Improving a three-helix minibinder against a GAF domain-containing protein

Near the middle of this binding site sits a histidine, on a target helix that otherwise offers mostly small and greasy side chains. It can stack against a ring, lie beside an aliphatic chain or accept a polar partner, so the binder residues facing it have real choices to make. Around it the surface changes character: greasy patches lie on both sides, and charged residues, both acidic and basic, are scattered toward the edges.

The target is a GAF domain-containing protein from Eubacteriales, and the chain shown may be only one domain of it.

Target sequence: MKVPKIFRMQIQNALTEQVVQGQGLKEVVNTLSNVLQLTVLLEDRFFQPLYFAKPLAGSEHDEDFIMPSLSQEFWLNGPGRTYYREMTHKKKSIKLPVLKDVPSQYPRLVAPIVVEEEIFGYLTVGCIRDGLESFEIAAITHATTICSVEFLKQLIALKAENSVKGDLIRDLLSG

The binder is a minibinder of 67 residues folded into three helices.

Starting design: MSKEERAKEYLLEFGMSLIMAVASEASESEKEELVDRMERYVDSGSLVFDGLAELAKKIIKGKKEKL

In silico complex, binder last:
């Protein structure tokens, strides 16, 4: 989709028909993994895994690209505590090194997904090598931002649901 | 196809993901503005992504204010 003029019509048609709704977070994780050629893990605010992706252009060496969730205990009370505190205080990505006591084969870049001053999740990239290029950094930033928009949608939907439930209870009590 | 061209294709996918995330909440004038900013994003790369993302968040937050 590189032709600007035909491209505008295609975007307008997609917006009108609302095509590509539903699995936005999964698609972002998959796209980011392919752009970076690295594993990508999306976790919720409790470090529960939501989506995981490996690059599509795999080889037999890629079956070891397992990047397990490290758990809430690891981050809050375990070896990750110092990194967690820095990431959450500054609301900036951190690089988790390979730690001696943890079964991790690669450093991880962990980016917090911030929505209205709160962290709603974590986007993690398995860093086999140092030195991300500028477009790779931009891709991670874009993916993090898209995730923040999706989580913002969820937050607003939850607030609307709670308001309706409160109004219903109030109406029942007054009748 | 060059690495740069592949990156531009994936950035396009991210832009589409962003605008489709808010498409159902957007008015017709907001949809036009989304298309305008998406075109600029594709032409300029990451320089205007923040503007597209800010519009998307505004559209979602506008729905909240009506509740």
């Amino acid at each position: 989709m590189k032709v600007p003029k035909i491209f505008r019509m295609q975007i307008q048609n997609a917006l009108t028909e609302q095509v590509v709704q539903g699995q936005g977070l999964k698609e972002v994780v998959n796209t980011l993994s392919n752009v970076l050629q690295l594993t990508v893990l999306l976790e919720d605010r409790f470090f529960q895994p939501l989506y995981f992706a490996k690059p599509l252009a795999g080889s037999e060496h890629d079956e070891d690209f397992i990047m397990p969730s490290l758990s809430q205990e690891f981050w809050l009370n375990g070896p990750g505590r110092t990194y967690y505190r820095e990431m959450t205080h500054k609301k900036k990505s951190i690089k988790l090194p390979v730690l001696k006591d943890v079964p991790s084969q690669y450093p991880r870049l962990v980016a917090p997904i911030v929505v209205e001053e709160e962290i709603f999740g974590y986007l993690t990239v398995g860093c086999i090598r140092d030195g991300l290029e500028s477009f790779e950094i931009a891709a991670i930033t874009h993916a993090t931002t898209i995730c923040s928009v999706e989580f913002l949608k969820q937050l607003i939907a939850l607030k609307a649901e709670n308001s309706v439930k409160g109004d219903l209870i109030r109406d029942l009590l007054s009748g | 196809m060059s690495k740069e061209e592949r990156a531009k294709e994936y950035l396009l996918e991210f832009g589409m993901s962003l605008i489709m995330a808010v498409a159902s909440e957007a008015s017709e004038s907001e949809k036009e503005e989304l298309v305008d900013r998406m075109e600029r994003y594709v032409d300029s790369g990451s320089l205007v992504f923040d503007g597209l993302a800010e519009l998307a968040k505004k559209i979602i937050k506008g729905k909240k204010e009506k509740l």

The histidine is the target's H142. In the starting model, the binder's F14 and F49 packed against it and Y41 hydrogen-bonded to it. F14 also reached T31, L32, A139 and I146 of the target. At the edges, the binder's K3 paired with E133, while D36 and E39 both paired with R8. Helix 3 lay along V149, L152, K153 and I156, with its K64 uncomfortably near another positive charge, the target's K159.

Every structure and every outcome below was computed from models, and none has been tested in the laboratory. Each trial made one or more swaps in the running best, the most favorably predicted design so far. Swaps were carried forward only when the new design was predicted to be better.

Trial 1 combined L18Y in helix 1 with I60V in helix 3. If the two are engineered into this binder, the target is predicted to find it a much looser partner, so the starting design remained the running best. L18 had packed against the target's I146 and V149, and I60 against L152, K153 and I156. The variant gave no dependable pose, so its new contacts cannot be read. One possible reason is that tyrosine brought a polar hydroxyl to a greasy patch while valine offered less surface than isoleucine.

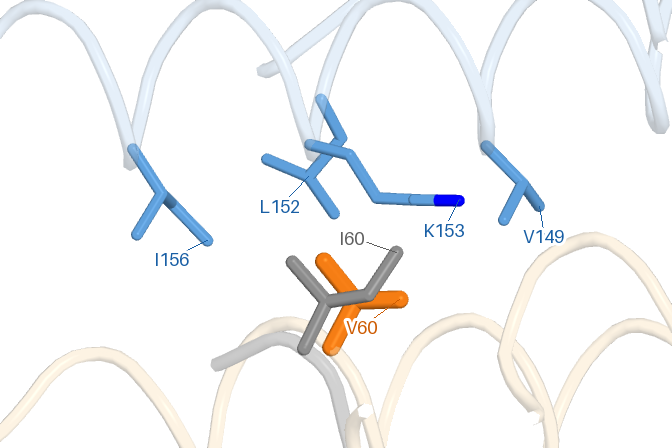
Close-up of I60V near the target's V149, L152, K153 and I156, with the old side chain in gray, the new one in orange and the target's residues in blue. Here and below, any dashes link polar atoms that lie close in one sampled model; some don't hold up in repeat predictions, and the text doesn't count them.

Trial 2 brought together E5Q and S17L in helix 1 with F49T and K57L in helix 3. Engineered into the running best, this set was predicted to loosen binding to the target, and none of it was kept. E5 had no steady contact before or after. L17 gained E27 and V28, where S17 had made only slight contact with V28 and I146. L57 held V149 but exchanged L152 for S148. At position 49, phenylalanine had packed on H142, T145 and I146, and threonine kept only a faint touch on H142. Losing that greasy ring probably cost more than the leucines returned, though the swaps were not separated.

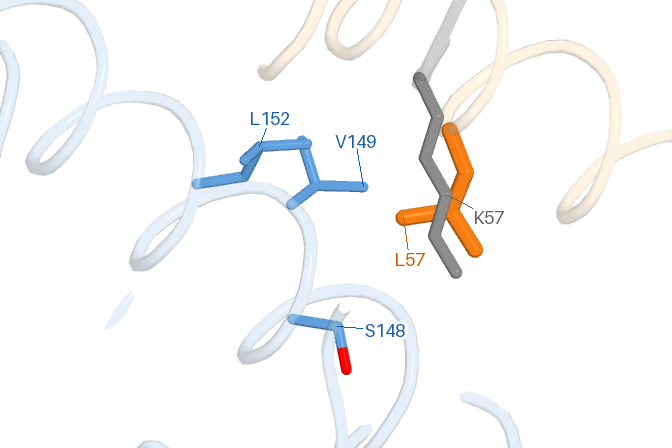
Close-up of K57L beside the target's S148, V149 and L152.

Trial 3 joined M20K at the far end of helix 1 with K57F, K61R and K64L in helix 3. Together these swaps were predicted to improve binding, and all four entered the running best. K20 still packed on the target's A14 and now formed a salt bridge with E17. F57 kept V149 and L152 and added T145 and S148. R61 exchanged packing on L152 for a salt bridge with E116. L64 packed on I156 and K159, where a lysine had sat close to K159's like charge. The likely common thread is better matching, with positive charges meeting acids and greasy side chains meeting greasy surface, but the credit cannot be divided.

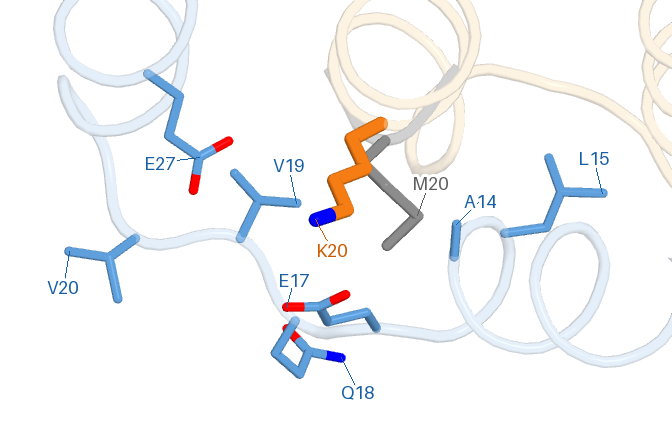
Close-up of M20K near the target's A14, L15, E17, Q18, V19, V20 and E27.

Trial 4 paired M16L in helix 1 with K63L in helix 3. My guess, resting on the model, is that this pair weakens binding greatly, so M16 and K63 stayed. M16 had packed on the target's Q10 and I11, and K63 on I156. No reliable pose came back for the variant. The earlier contacts do not explain so large a predicted loss, since leucine is also greasy and could plausibly have suited either place.

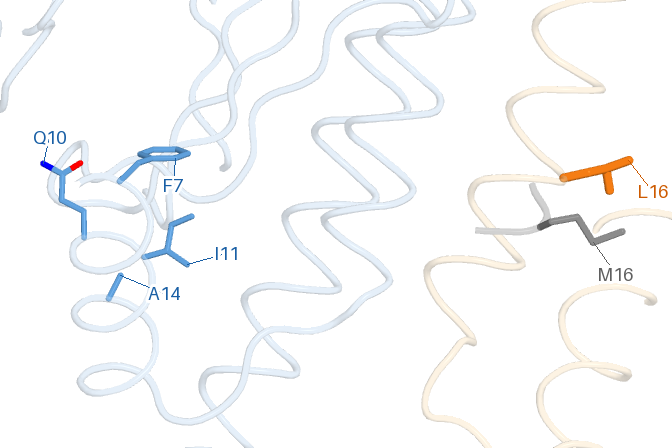
Close-up of M16L near the target's F7, Q10, I11 and A14.

Trial 5 made four swaps: Y10L in helix 1, D36F in helix 2, and F49Q and F57L in helix 3. Per the model, the set probably impairs recognition of the target severely, and the running best was unchanged. Y10 had packed on the target's V35, A139 and H142, F49 on H142 and T145, and F57 on T145, S148, V149 and L152. D36 had formed a salt bridge with R8. The variant's own contacts could not be modeled with confidence. Part of the loss may come from D36F, which removed a negative charge facing the target's arginine, but nothing here isolates it.

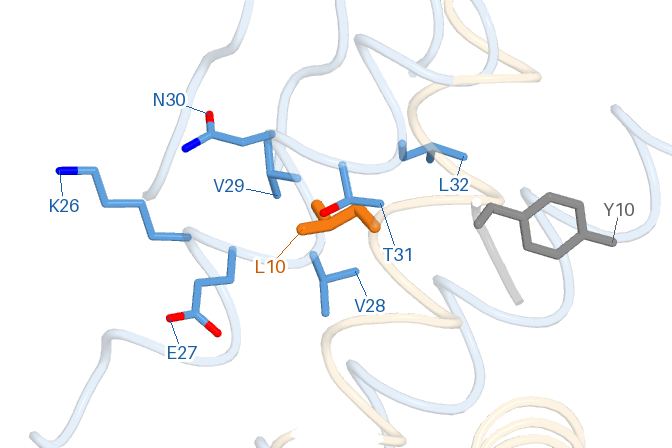
Close-up of Y10L laid onto the earlier design's pose, near the target's K26, E27, V28, V29, N30, T31 and L32.

Trial 6 set F14V in helix 1 beside S46T at the start of helix 3. If both are engineered into this binder, the target is expected to find it a far looser partner, so neither was kept. F14 had packed on T31, L32, A139, H142, A143 and I146 of the target, whereas V14 held only H142 and I146. S46 had barely met H142, and T46 had no steady contact. Valine is probably too small to cover the surface that the ring had covered. Y10 gained a hydrogen bond to the backbone of A139 and E32 a salt bridge with R8, but these did not rescue the prediction.

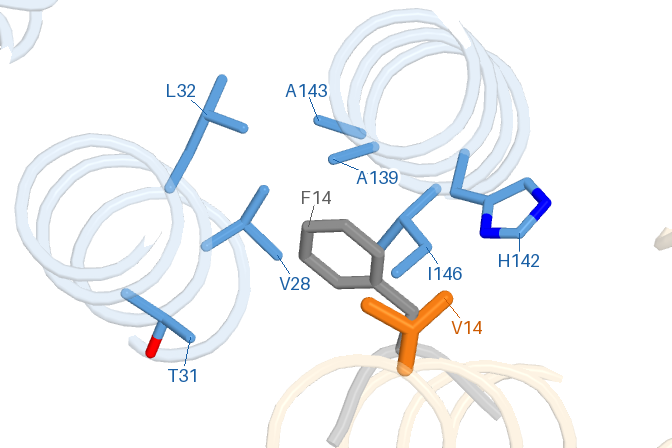
Close-up of F14V near the target's V28, T31, L32, A139, H142, A143 and I146.

Trial 7 combined K8D and F14T in helix 1, D36T in helix 2 and R61T in helix 3. Engineered into the running best, these swaps were predicted to loosen binding to the target by a wide margin, and all were dropped. K8 had no steady contact with the target. The other three did: F14 covered its broad greasy patch, D36 paired with R8 and R61 paired with E116. No trustworthy pose emerged for the variant. Threonine carries neither a ring nor a charge, so it probably could not replace any of the three.

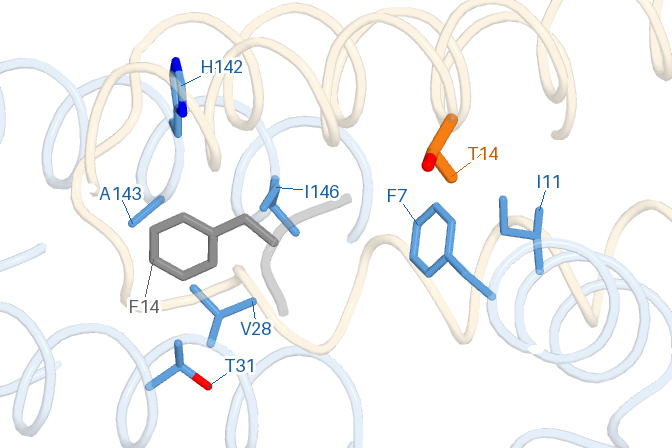
Close-up of F14T laid onto the earlier design's pose, near the target's F7, I11, V28, T31, H142, A143 and I146.

Trial 8 made two swaps, K20E in helix 1 and F49K in helix 3. The pair was predicted to weaken binding strongly, leaving the running best as it was. K20 had packed on A14 and formed a salt bridge with the target's E17, while F49 had packed on H142 and T145. The variant's placement was too uncertain to read. A glutamate at position 20 would probably repel E17 where lysine had attracted it, although F49K may have contributed as well.

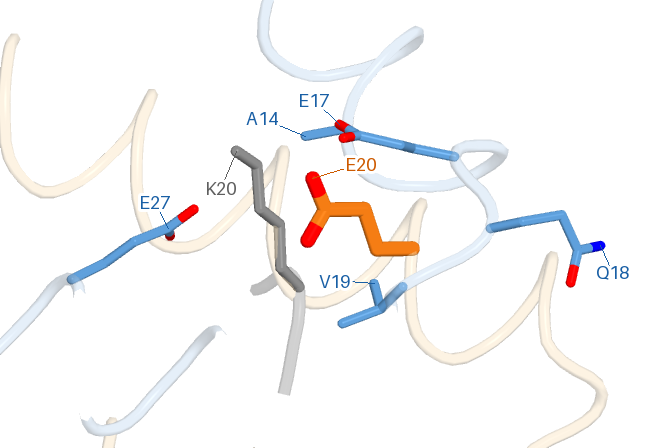
Close-up of K20E laid onto the earlier design's pose, near the target's A14, E17, Q18, V19 and E27.

Trial 9 changed R6L, A21L and A23R in helix 1 and L64D in helix 3. My guess, from the modeled result, is that this combination weakens binding greatly, and nothing was carried forward. R6 had hydrogen-bonded to the backbone of the target's V35. A21 had packed on E150, with its own backbone hydrogen-bonded to K153. A23 had rested on L15, and L64 on I156 and K159. The model did not settle on a pose. Aspartate probably suits the greasy I156 poorly, but with four swaps at once the main culprit is unknown.

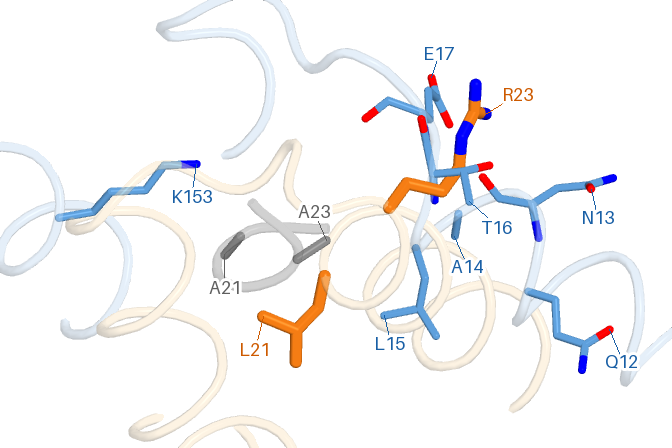
Close-up of A23R and A21L laid onto the earlier design's pose, near the target's Q12, N13, A14, L15, T16, E17 and K153.

Trial 10 joined E25Y, near the end of helix 1, with Y41L in helix 2. Per the model, the pair probably enhances recognition of the target, and both swaps entered the running best. E25 had made no steady contact, whereas Y25 packed on the target's K153 and I156. Y41 had by then only grazed H142, and L41 made no steady contact at all. The gain plausibly came from the new aromatic surface at position 25, though the two swaps were never tried apart.

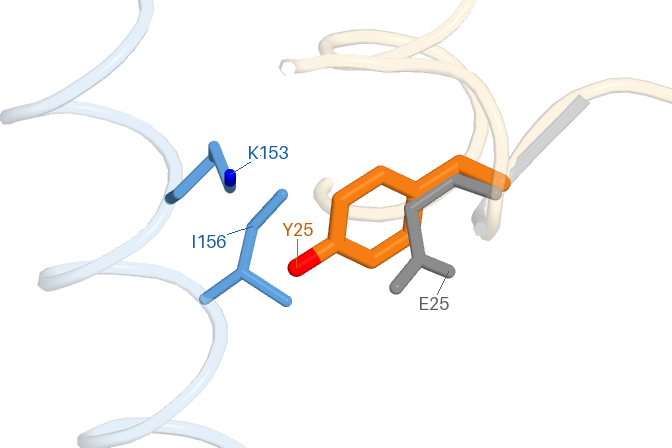
Close-up of E25Y beside the target's K153 and I156.

Trial 11 combined R6I and K20Y in helix 1, D50L in helix 3 and L67Y in the tail. If all four are engineered into this binder, the target is predicted to find it a much looser partner, so they were set aside. R6 had packed on F135, paired with E136 and hydrogen-bonded to the backbone of V35, while I6 only packed on V35. Y20 kept A14 but lost the salt bridge with E17. D50 had barely touched H142, and L50 did not hold it. At the tail, L67 had packed on I156, K159 and A160, and Y67 kept only A160. The loss of two positive charges that had faced acids is a likely contributor.

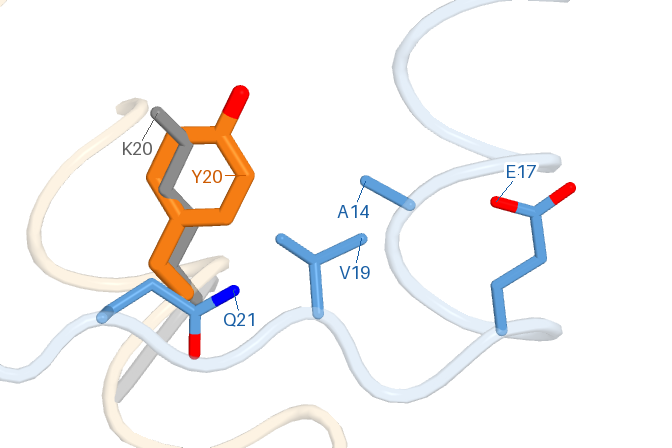
Close-up of K20Y near the target's A14, E17, V19 and Q21.

Trial 12 paired two helix 1 swaps, Y10S and S17L. Engineered into the running best, they were predicted to tighten binding to the target, and both were kept. Y10 had packed on V35, F135, A139 and H142, and S10 held only V35. S17 had packed on I146, while L17 packed on E27, V28 and T31. K20 also gained a salt bridge with E27. The leucine's greasy contact with V28 may have outweighed what position 10 gave up, but the pair was not split.

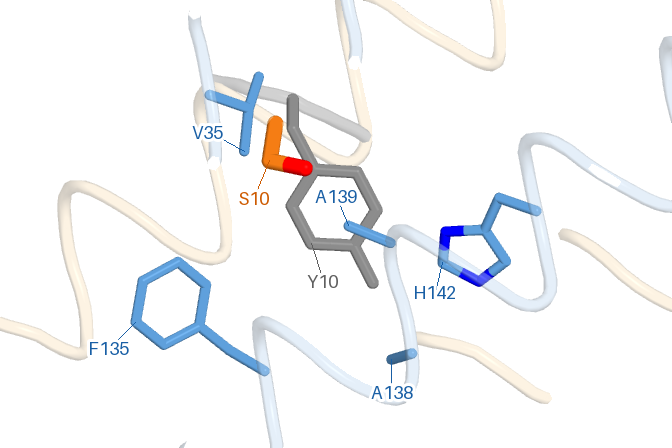
Close-up of Y10S near the target's V35, F135, A138, A139 and H142.

Trial 13 tried S10T and A23G, both in helix 1. Together they were predicted to have about no effect on binding, so the running best kept S10 and A23. T10 packed on the target's V35 just as S10 had. G23 barely reached L15, where A23 had packed. Serine and threonine are both small and polar, which fits the flat result, although small opposing effects could also have cancelled.

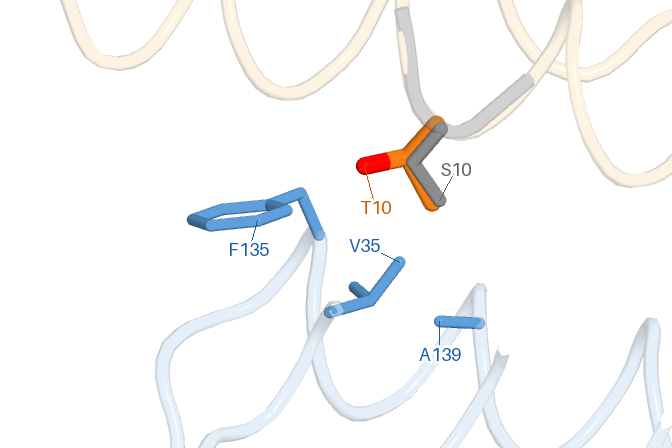
Close-up of S10T near the target's V35, F135 and A139.

Trial 14 made four swaps: F14M, M16Y and L17W in helix 1, and V35Q in helix 2. My guess, based on the prediction, is that the set weakens binding, and the running best stood. M14 kept every contact of F14 except A143. Y16 held Q10 and I11 and added a hydrogen bond to Q10. W17 kept E27 but left V28 and T31 for V19, Q23 and G24. Q35 hydrogen-bonded to the backbone of R8 and packed on I11 and L15. The new contacts evidently did not pay in the model, perhaps because K20 lost its salt bridge with E27.

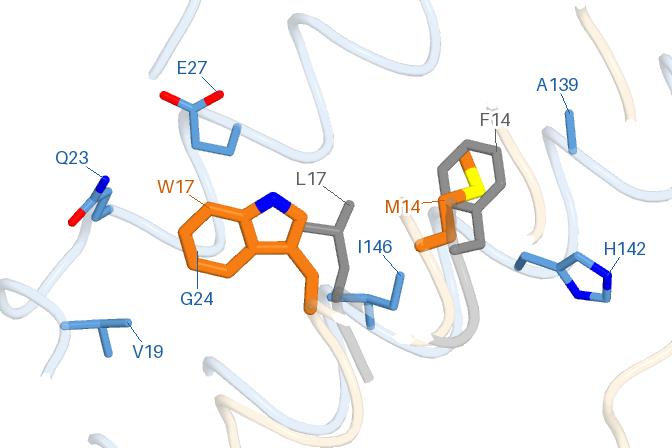
Close-up of F14M and L17W near the target's V19, Q23, G24, E27, A139, H142 and I146.

Trial 15 combined L34I, V35L and V42A in helix 2 with I60R in helix 3. Per the model, this set probably impairs recognition of the target badly, and none of it was retained. L34 had barely touched L15, V35 had packed on R8 and I11, V42 on M1, and I60 on L152, K153 and I156. No firm pose was obtained. Arginine at position 60 would probably sit badly, bringing a positive charge to greasy residues and close to the target's K153.

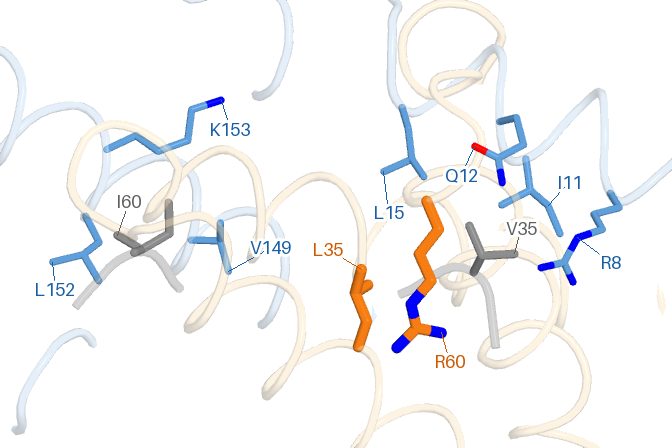
Close-up of I60R and V35L laid onto the earlier design's pose, near the target's R8, I11, Q12, L15, V149, L152 and K153.

Trial 16 brought R6H, L11M and F14V in helix 1 together with V42I in helix 2. If these are engineered into this binder, the target is predicted to find it a far looser partner, so the running best was again unchanged. H6 still packed on F135, M11 gained firmer packing on H142, and I42 exchanged M1 for V3 and F7. V14, however, only brushed A139, H142 and I146, and lost T31, L32 and A143. As before, valine was probably too small for the space the ring had filled.

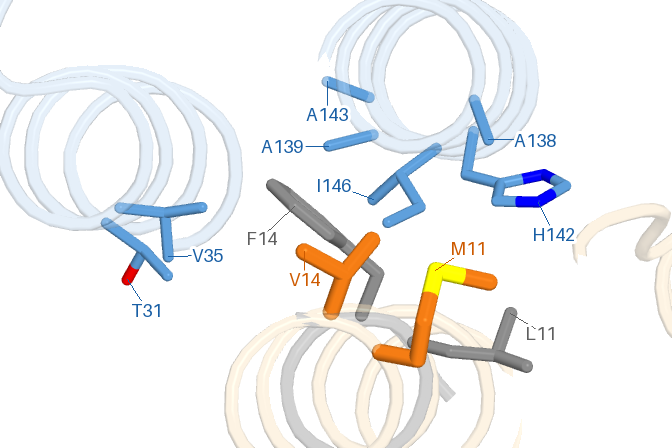
Close-up of F14V and L11M near the target's T31, V35, A138, A139, H142, A143 and I146.

The overall best was therefore the design reached in trial 12, predicted to bind far more strongly than the start. It carries Y10S, S17L, M20K, E25Y, Y41L, K57F, K61R and K64L.

Final design: MSKEERAKESLLEFGMLLIKAVASYASESEKEELVDRMERLVDSGSLVFDGLAELAFKIIRGKLEKL

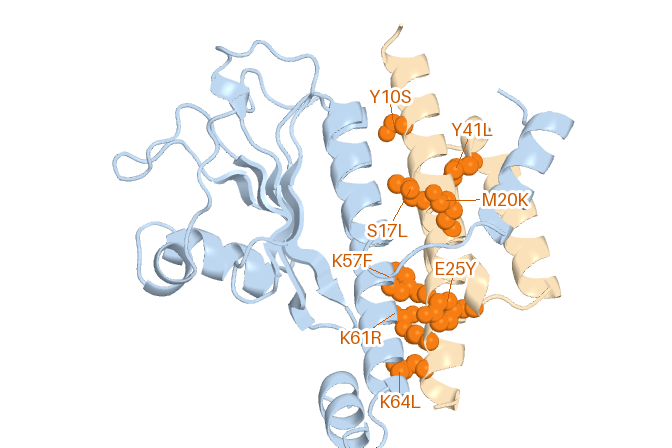
The whole final complex, with the target in pale blue, the binder in pale orange and the side chains that differ from the start shown as orange spheres.

What the predictions favor is a greasy core with charges matched at its edges. At the center, position 14 calls for phenylalanine: valine, threonine and methionine all appeared only in sets predicted to be worse, though always with companions. Position 49 also favors phenylalanine over threonine, glutamine or lysine, with the same caution. Position 57 favors phenylalanine along T145, S148, V149 and L152, and leucine there appeared only in weaker sets.

Around that core, greasy side chains suit position 17, facing E27, V28 and T31, and positions 60 and 64, facing I156 and its neighbors. Leucine at 17 also occurred in one losing set, so its benefit is likely rather than proven. Tyrosine at 25 adds contact with K153 and I156, while position 10 appears content with a small polar residue.

At the edges, the predictions favor lysine at 20 near E17 and E27, arginine at 61 near E116, lysine at 3 near E133 and glutamate at 39 near R8. What to avoid follows from the same picture: an acid at 20, a positive charge at 60, an acid at 64, and small or polar replacements for the rings at 14 and 49. Because most swaps were tested in company, these are best taken as well-supported guesses, still waiting for an experiment.